# A helical minibinder against a streptococcal SRPBCC protein

The starting design was a 93-residue minibinder that laid three helices and a connecting loop against an SRPBCC domain-containing protein from Streptococcus hyovaginalis. All structures and effects on binding described here were computed with a model, not measured.

Target sequence: MQSQLHQRDGYWYHRMAFQYPMSQADVWEYLTKTEKLSSWFPELEASEKAWHFVMVDFREDLPFLECLPEKKLAVQWDQAVVTFSLTEDGLVFQEKIPVSYQNEFADAIKDMVGWAVHMERLEALFNGESLPDFEPLIAKWEKYLRQESAKHVL

Starting binder sequence: MSEERREQLRNNERIARDFHAAFVAEVDESRDIEDARRGARRAADAILDSGQLYTPGQERLLRHLYRAAMALIDASGDIEEVKREARRRYGGQ

The predicted pose of the binder on its target:
Amino acid sequence: MQSQLHQRDGYWYHRMAFQYPMSQADVWEYLTKTEKLSSWFPELEASEKAWHFVMVDFREDLPFLECLPEKKLAVQWDQAVVTFSLTEDGLVFQEKIPVSYQNEFADAIKDMVGWAVHMERLEALFNGESLPDFEPLIAKWEKYLRQESAKHVL
Amino acid sequence: MSEERREQLRNNERIARDFHAAFVAEVDESRDIEDARRGARRAADAILDSGQLYTPGQERLLRHLYRAAMALIDASGDIEEVKREARRRYGGQ
């Protein structure tokens, strides 16, 4: 897993990259077909134009901001935008989130940690590996991203 | 449906039940609307602090549960209405 963090114009940009042993068409189904998407993000369903965050009594639409079949998907995630770019060389994930992002339970760093953990689990899934436990990954990524973000104060 | 997804969805159902039970308990002890608001936050914090493994999806789930509890409080005219509505919606868990 490759990772880079930079700040520009009041936004964090967290970029993660990894390779997959499948076709781009197969990987695309893990982003756009409910049964595949929900295997790594169980609360999500997919339709032609959106992800849907689904609970027993609640459904929230998360619209696609860009959808280039088998090449690029950008999805609104609260005040963040998450982008998946597919090539023969691998998957590139990017989260763009306001530096000032805050919700009731998370700041921008915590949101980026959550996505990094999902990307590690998605990489494991694509390589036919056991899904890693969340808690060690959360600790790893929180430490890393807090350290990297401190470099941009200068 | 995969075994991993089934387990995660069962965990999500437990999170919702635990939050609703904690919220009803907090509201039952509340003296006014502001008490109930603080109680909703304490109920959410108790879930976060339980040491349970939380995914980004589970965090978003808790955020929606908390916001629904706050919306219930905001829609009510007084603490007795909050108690009635909380018990009605969540008290049969």
């Amino acid at each position: 897993m490759q990772s880079q963090l930079h700040q520009r114009d009041g936004y964090w940009y967290h970029r993660m990259a990894f390779q997959y042993p499948m076709s781009q068409a197969d990987v695309w189904e893990y982003l756009t077909k409910t049964e595949k998407l929900s295997s790594w993000f169980p609360e999500l369903e997919a339709s032609e134009k959106a992800w849907h965050f689904v609970m027993v009594d609640f459904r929230e639409d998360l619209p696609f901001l860009e959808c280039l079949p088998e090449k690029k998907l950008a999805v609104q995630w609260d005040q963040a935008v998450v982008t998946f770019s597919l090539t023969e060389d691998g998957l590139v994930f990017q989260e763009k989130i306001p530096v000032s992002y805050q919700n009731e339970f998370a700041d921008a760093i915590k949101d980026m940690v959550g996505w990094a953990v999902h990307m590690e689990r998605l990489e494991a899934l694509f390589n036919g590996e056991s899904l890693p436990d969340f808690e060690p990954l959360i600790a790893k990524w929180e430490k890393y991203l807090r350290q990297e973000s401190a470099k941009h104060v200068l | 449906m995969s075994e991993e997804r089934r387990e995660q969805l069962r965990n999500n159902e437990r999170i919702a039940r635990d939050f609703h039970a904690a919220f009803v308990a907090e509201v039952d002890e509340s003296r006014d609307i502001e008490d109930a608001r603080r109680g909703a936050r304490r109920a959410a914090d108790a879930i976060l602090d339980s040491g349970q493994l939380y995914t980004p999806g589970q965090e978003r789930l808790l955020r929606h549960l908390y916001r629904a509890a706050m919306a219930l409080i905001d829609a009510s005219g007084d603490i007795e209405e909050v108690k009635r509505e909380a018990r009605r919606r969540y008290g049969g868990q």

Binder helix 3 supplied much of the interface. Pro56 rested against target Gly114 and His118, while Arg60, Leu61 and His64 faced the strands bearing target Phe53, Met55, Phe58, Glu60 and Trp77. Arg63 paired with target Asp78 and joined Leu62, Tyr66, Arg67 and helix 2 around the loop containing target Glu104 and Phe105. Helix 1 ran past target Pro42, and the binder's loop met target Phe134 and Glu135.

## Around the target's Phe105 loop

Binding under Arg63Gly and Arg67Leu was predicted to be severely impaired relative to the starting design. Binder Arg63 had formed a salt bridge with target Asp78 and a hydrogen bond with target Tyr101, and binder Arg67 had paired with target Glu104. The model could not place the mutant reliably, so its contacts were unknown. Losing positive charges beside acidic residues and putting flexible glycine in a helix were both plausible causes.

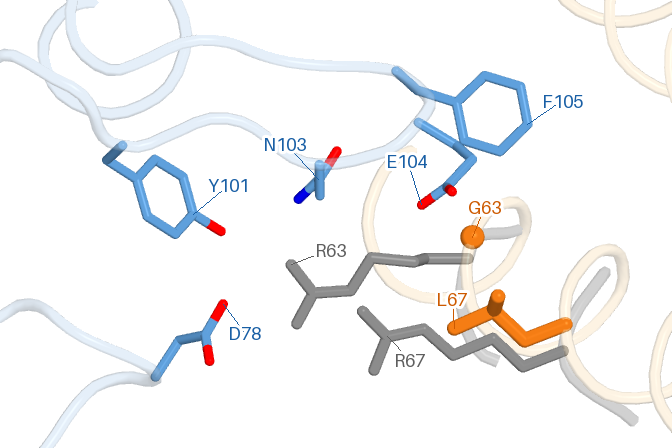
Arg63Gly and Arg67Leu, with old side chains in gray, new ones in orange, and target Asp78, Tyr101, Asn103, Glu104 and Phe105 in blue. Here and below, any dashes link polar atoms that lie close in one sampled model; the text follows the consensus of the predictions, so the two can differ.

Per the model, binding after Asp45Gly and Arg63Phe moved downward. Binder Asp45 had only grazed target Phe105, and glycine made no lasting contact. Binder Phe63 still leaned on target Phe105, but its ring could not replace arginine's bonds to target Asp78 and Tyr101. Binder Arg41 also let go of the target loop. Either lost polar bonding or a less stable helix 2 could have contributed.

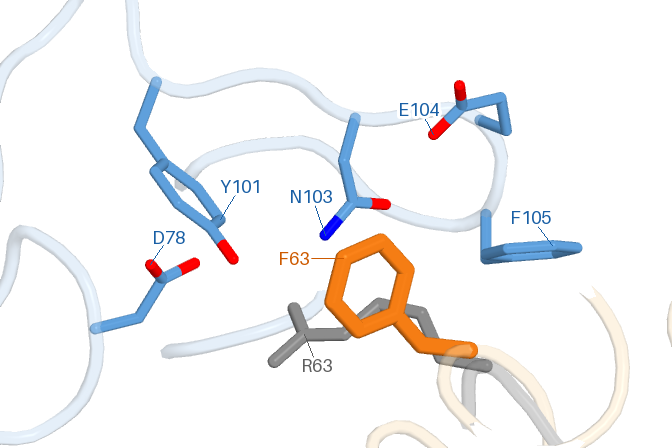
Arg63Phe beside target Asp78, Tyr101, Asn103, Glu104 and Phe105.

For the mutant with Leu9Tyr and Ala44Phe, predicted affinity declined sharply. Binder position 9 only brushed target Pro42 with either side chain. Binder Phe44 reached target Glu104 as well as Phe105, but neighboring binder Arg41 lost its hold on both, including a backbone hydrogen bond. The large ring may have crowded a spot suited to alanine, although helix 1 contacts also shifted and neither mutation was tested alone.

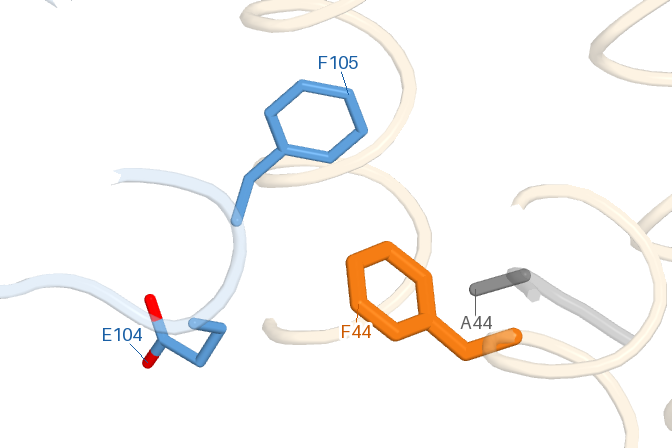
Ala44Phe with target Glu104 and Phe105.

## The target's strands and neighboring helices

When Leu53Phe and His64Val were introduced, the model showed steady binding, and the starting design was retained. Binder position 53 lay against target Glu135 either way. Binder Val64 kept histidine's contacts with target Met55 and Phe58 but gave up target Phe53 and the hydrogen bond to target Glu60, suggesting that this bond was dispensable.

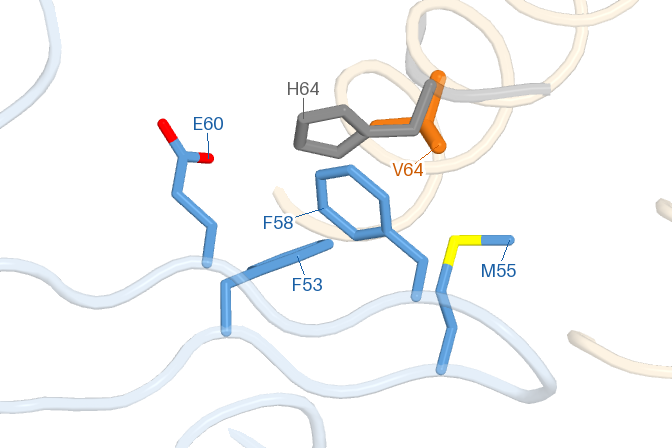
His64Val facing target Phe53, Met55, Phe58 and Glu60.

Binding under Pro56Leu was predicted to be improved, making this mutant the best design so far. Proline had touched target Gly114 and His118. Leucine kept both and extended to target Phe41, Trp77 and Trp115, while binder Glu59 gained a hydrogen bond to target Asn103. A target glycine leaves room beside its helix, and the larger hydrophobic side chain probably filled this aromatic-lined space more completely.

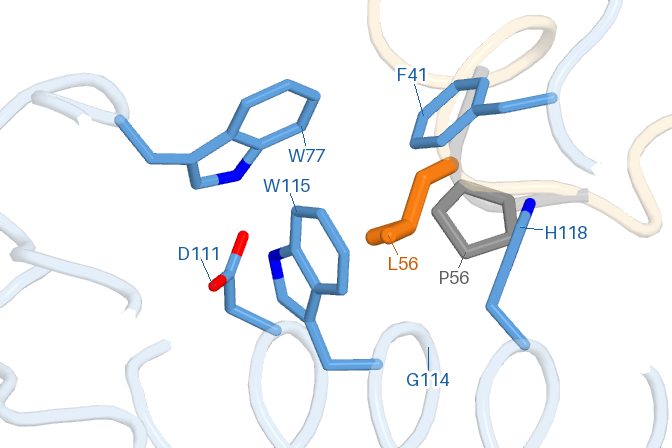
Pro56Leu among target Phe41, Trp77, Gly114, Trp115 and His118.

Per the model, binding after Arg60Lys moved neither up nor down relative to the Leu56 design, so arginine stayed. Both side chains lay along target Phe53 and Trp77 and formed a salt bridge with target Glu60. A long carbon chain with a positive tip appeared to suit this site in either form.

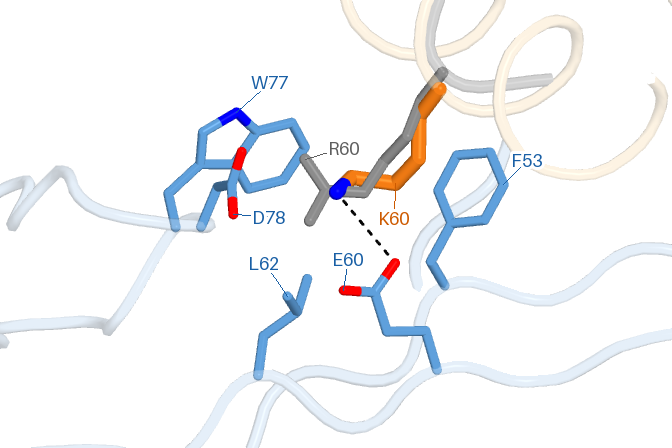
Arg60Lys with target Phe53, Glu60, Trp77 and Asp78.

## Binder helices 1 and 3

For the mutant with Glu4Asp and Arg5Ala, predicted affinity improved, and both mutations were carried forward. Binder Asp4 preserved the salt bridge to target Arg121 and the contact with target Leu131. Binder Ala5 still touched target Pro42 but lost arginine's hydrogen bond to that residue's backbone and its contact with target Ser38. Farther away, binder Arg60 gained a salt bridge to target Asp78. The local contacts did not explain the gain. Alanine's preference for helices may have helped, but the two mutations were not separated.

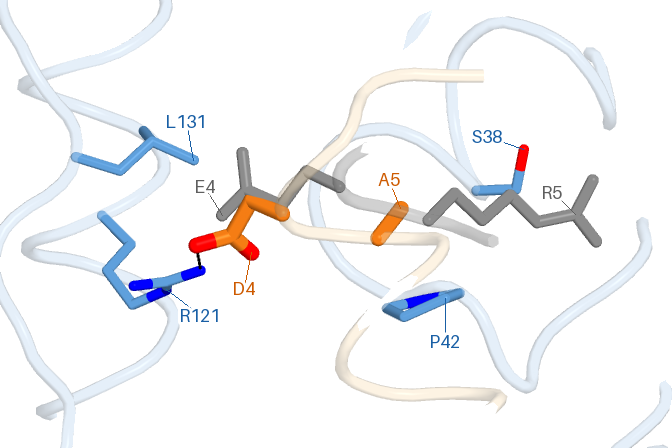
Glu4Asp and Arg5Ala near target Ser38, Pro42, Arg121 and Leu131.

When Arg60Lys was introduced into this updated design, predicted binding was steady, and the mutation was set aside. Lysine kept the contacts with target Phe53, Trp77 and Glu60 but lacked arginine's bridge to target Asp78. Meanwhile, binder Arg63 gained a bridge to target Glu104. The lost pairing either mattered little or was offset by the new one.

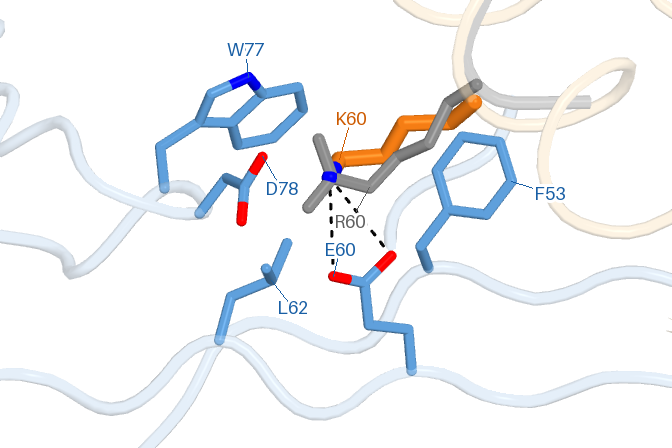
Arg60Lys alongside target Phe53, Glu60, Trp77 and Asp78.

Binding under His64Trp was predicted to be preserved, leaving the best design so far unchanged. In this background, binder His64 rested on target Phe58. Tryptophan did too, and also touched and hydrogen-bonded to target Glu60. Together with the valine mutant, this suggested that position 64 accepted quite different side chains without rewarding extra contact.

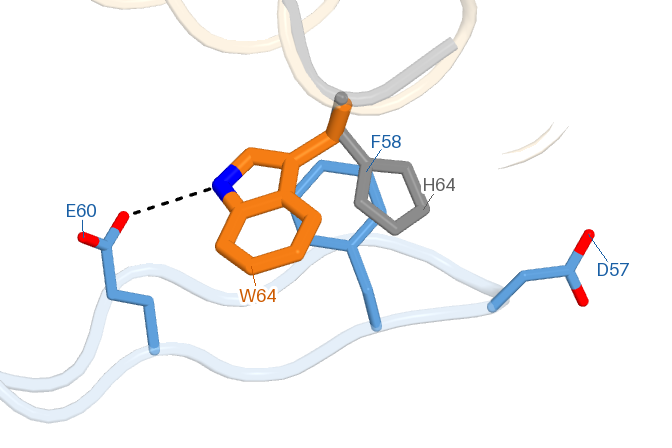
His64Trp next to target Asp57, Phe58 and Glu60.

## The binder's loop and target Glu135

Per the model, binding after His20Gly and Tyr54Trp moved neither up nor down, and neither mutation was kept. Binder position 20 had no consistent target contact before or after. Binder Tyr54 had skimmed target Phe105, Lys110 and Ile138, and tryptophan skimmed only the last of these. Neither aromatic side chain seemed to engage the target enough to matter.

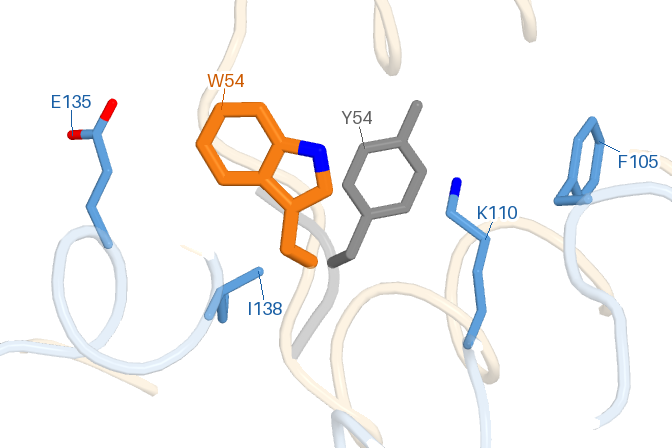
Tyr54Trp near target Phe105, Lys110, Glu135 and Ile138.

For the mutant with Tyr54Lys and Arg60Lys, predicted affinity improved, and both joined the best design so far. Where tyrosine had made only glancing contacts, binder Lys54 lay against target Phe134 and Glu135 and formed a salt bridge with the latter. Binder Lys60 again kept the bridge to target Glu60 and lost that to target Asp78. Because Arg60Lys alone had been neutral in the same background, Lys54 was the likely source of the gain, offering a carbon chain to the ring and a charge to the acid.

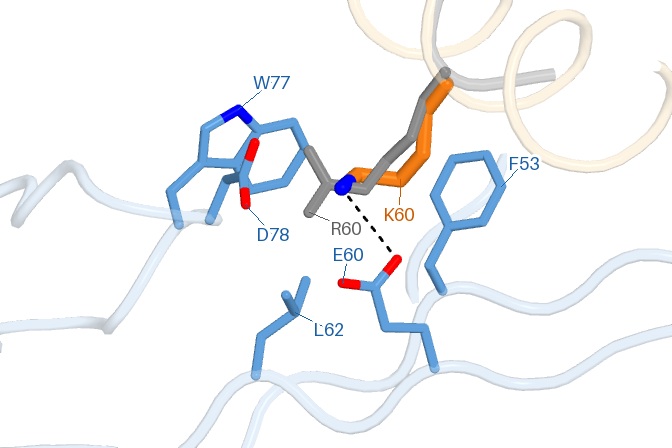
Arg60Lys shown with target Phe53, Glu60, Trp77 and Asp78.

## Target Asn103 to Phe105, and the surface near Met55

When Leu62Lys and Tyr66Met were introduced, the model showed looser binding, and the pair was dropped. Both new side chains still touched target Phe105, but binder Met66 lacked tyrosine's contact with target Glu104. Binder Arg41 also released the target loop, and binder Lys54 lost target Phe134. Adding a charge and removing a ring may have made poorer surroundings for target Phe105, though the blame could not be divided.

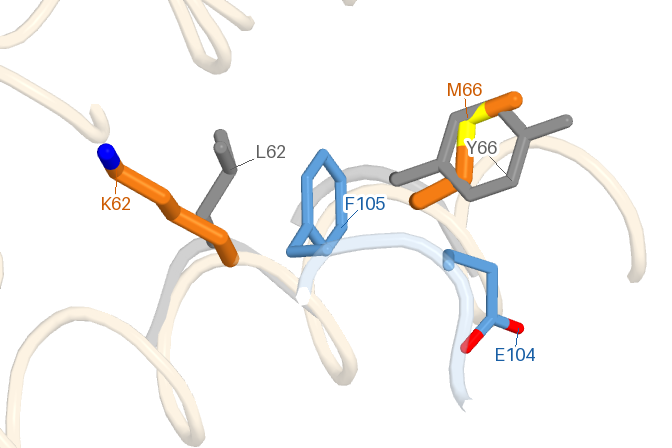
Leu62Lys and Tyr66Met beside target Glu104 and Phe105.

Binding under Asn12Gln and Glu59Ala was predicted to be impaired, so neither was adopted. Binder Gln12 retained the hydrogen bond to target Glu43 and the contact with target Met55, though binder Leu9 slipped off target Pro42. Binder Glu59 had hydrogen-bonded to target Asn103 while sitting near the like charge of target Asp111, whereas alanine held no stable contact. Leaving that site empty may have been costly, or the longer glutamine may have nudged helix 1.

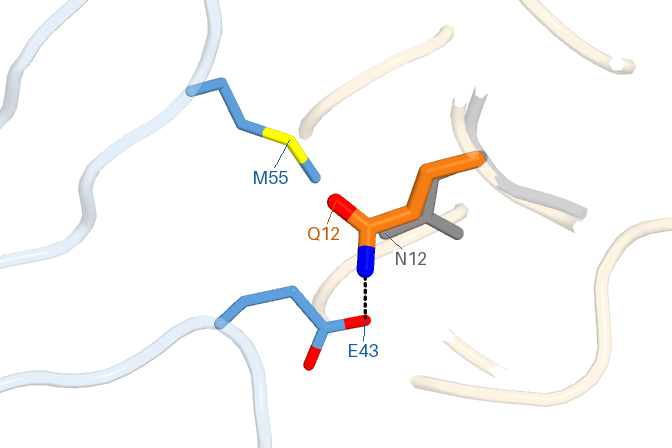
Asn12Gln with target Glu43 and Met55.

Per the model, binding after Arg63Ala moved downward, and arginine stayed. Binder Arg63 had bridged target Asp78 and Glu104, hydrogen-bonded to target Tyr101, and lain against target Asn103 and Phe105. Alanine kept only the Phe105 contact, and binder Glu59 lost its bond to target Asn103. This single mutation isolated position 63, whose value probably came from reaching a cluster of acidic and polar groups with a positive charge.

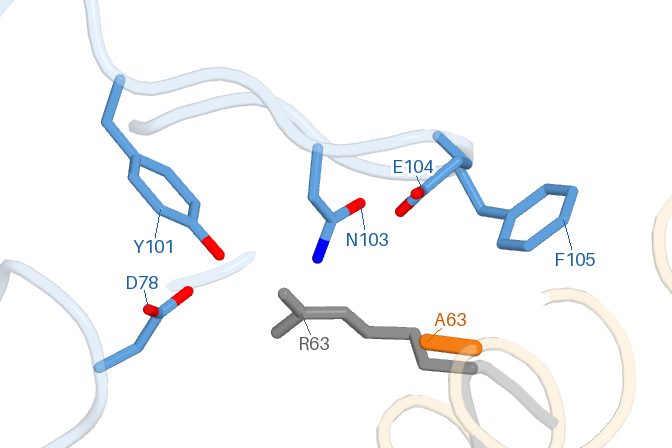
Arg63Ala among target Asp78, Tyr101, Asn103, Glu104 and Phe105.

For the Glu59Tyr mutant, predicted affinity held steady, and glutamate was retained. Tyrosine gave up the hydrogen bond to target Asn103, removed the negative charge near target Asp111, and settled against target Phe105 and Lys110. This looked like an even trade, implying that the hydrogen bond was replaceable when other contacts took its place.

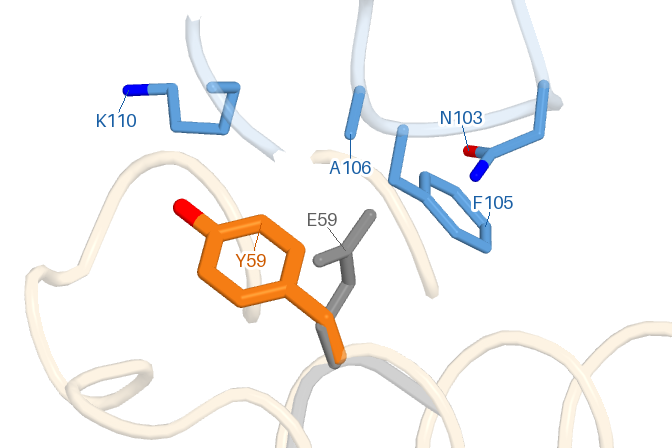
Glu59Tyr near target Asn103, Phe105, Ala106 and Lys110.

When Leu61Tyr was introduced, the model showed steady binding, and leucine stayed. Tyrosine kept the contact with target Met55 and added target Phe53. However, binder Glu59, Arg63 and His64 lost their hydrogen bonds to target Asn103, Tyr101 and Glu60, respectively. The extra packing may have been balanced by small disturbances along helix 3.

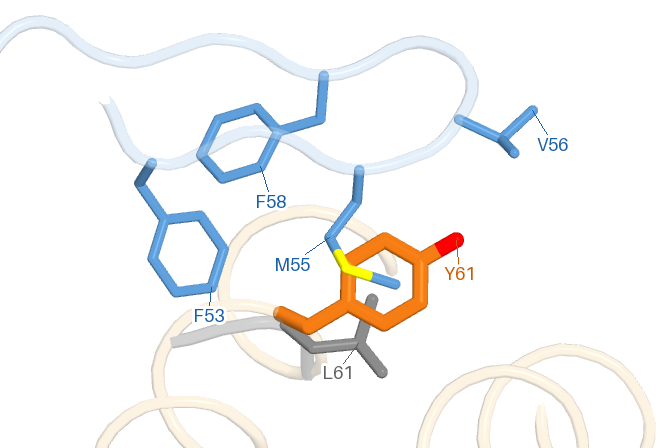
Leu61Tyr facing target Phe53, Met55, Val56 and Phe58.

## The binder's N-terminus and helix 3

Binding under Ser2Phe was predicted to be preserved, and the mutation was not carried forward. Binder Ser2 had only a faint contact with target Ser39, and phenylalanine found no regular partner. The position apparently lay too far out for added hydrophobic surface to count.

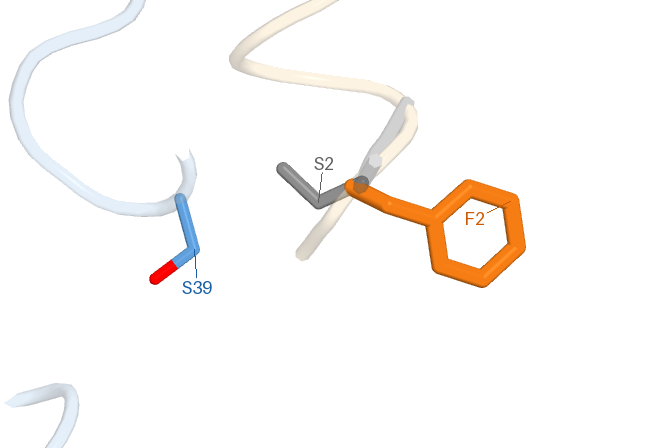
Ser2Phe with target Ser39.

Per the model, binding after Arg63Ser moved downward relative to the best design so far. Binder Ser63 hydrogen-bonded to target Glu104 and touched target Phe105, but arginine's salt bridges and its contacts with target Tyr101 and Asn103 were gone. Like alanine, serine was short and uncharged, so polarity alone seemed unable to stand in for arginine's reach and charge.

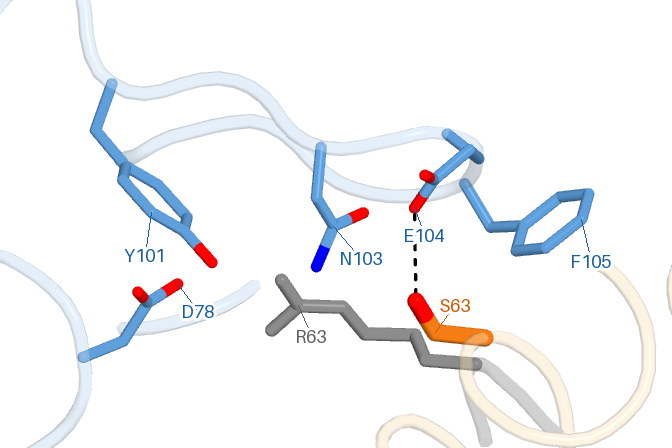
Arg63Ser beside target Asp78, Tyr101, Asn103, Glu104 and Phe105.

## The interface as a whole

The best design overall carried Glu4Asp, Arg5Ala, Tyr54Lys, Pro56Leu and Arg60Lys. Its predicted binding was far better than that of the starting design, and its interface was modelled with confidence.

Final binder sequence: MSEDAREQLRNNERIARDFHAAFVAEVDESRDIEDARRGARRAADAILDSGQLKTLGQEKLLRHLYRAAMALIDASGDIEEVKREARRRYGGQ

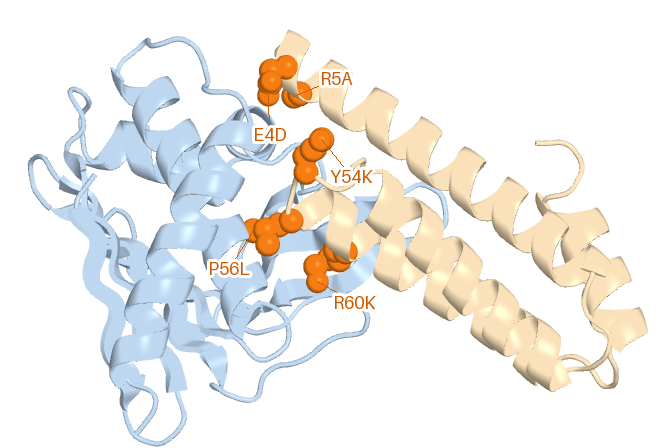
The final complex, with the target in pale blue, the binder in pale orange, and side chains that differ from the start as orange spheres.

The predictions favored a binder anchored by helix 3, with leucine at position 56 among the aromatic residues around target Gly114, and arginine at 63 reaching target Asp78 and Glu104. They accepted lysine or arginine at binder position 60, opposite target Glu60, and favored lysine at 54, beside target Phe134 and Glu135. On binder helix 1, Asp4 and Ala5 were preferred as a pair.

The clearest thing to avoid was a short or uncharged side chain at binder position 63. Less directly, paired mutations argued for keeping the binder's small Ala44, hydrophobic Leu62 and aromatic Tyr66 around target Phe105, with binder Arg41 holding the same loop, and against combining Gln12 with Ala59. Larger aromatic side chains at binder positions 2, 53, 54, 59, 61 and 64 brought no predicted benefit. What the predictions rewarded was hydrophobic bulk where the target had room for it, and long, positively charged side chains where its acidic residues lay within reach.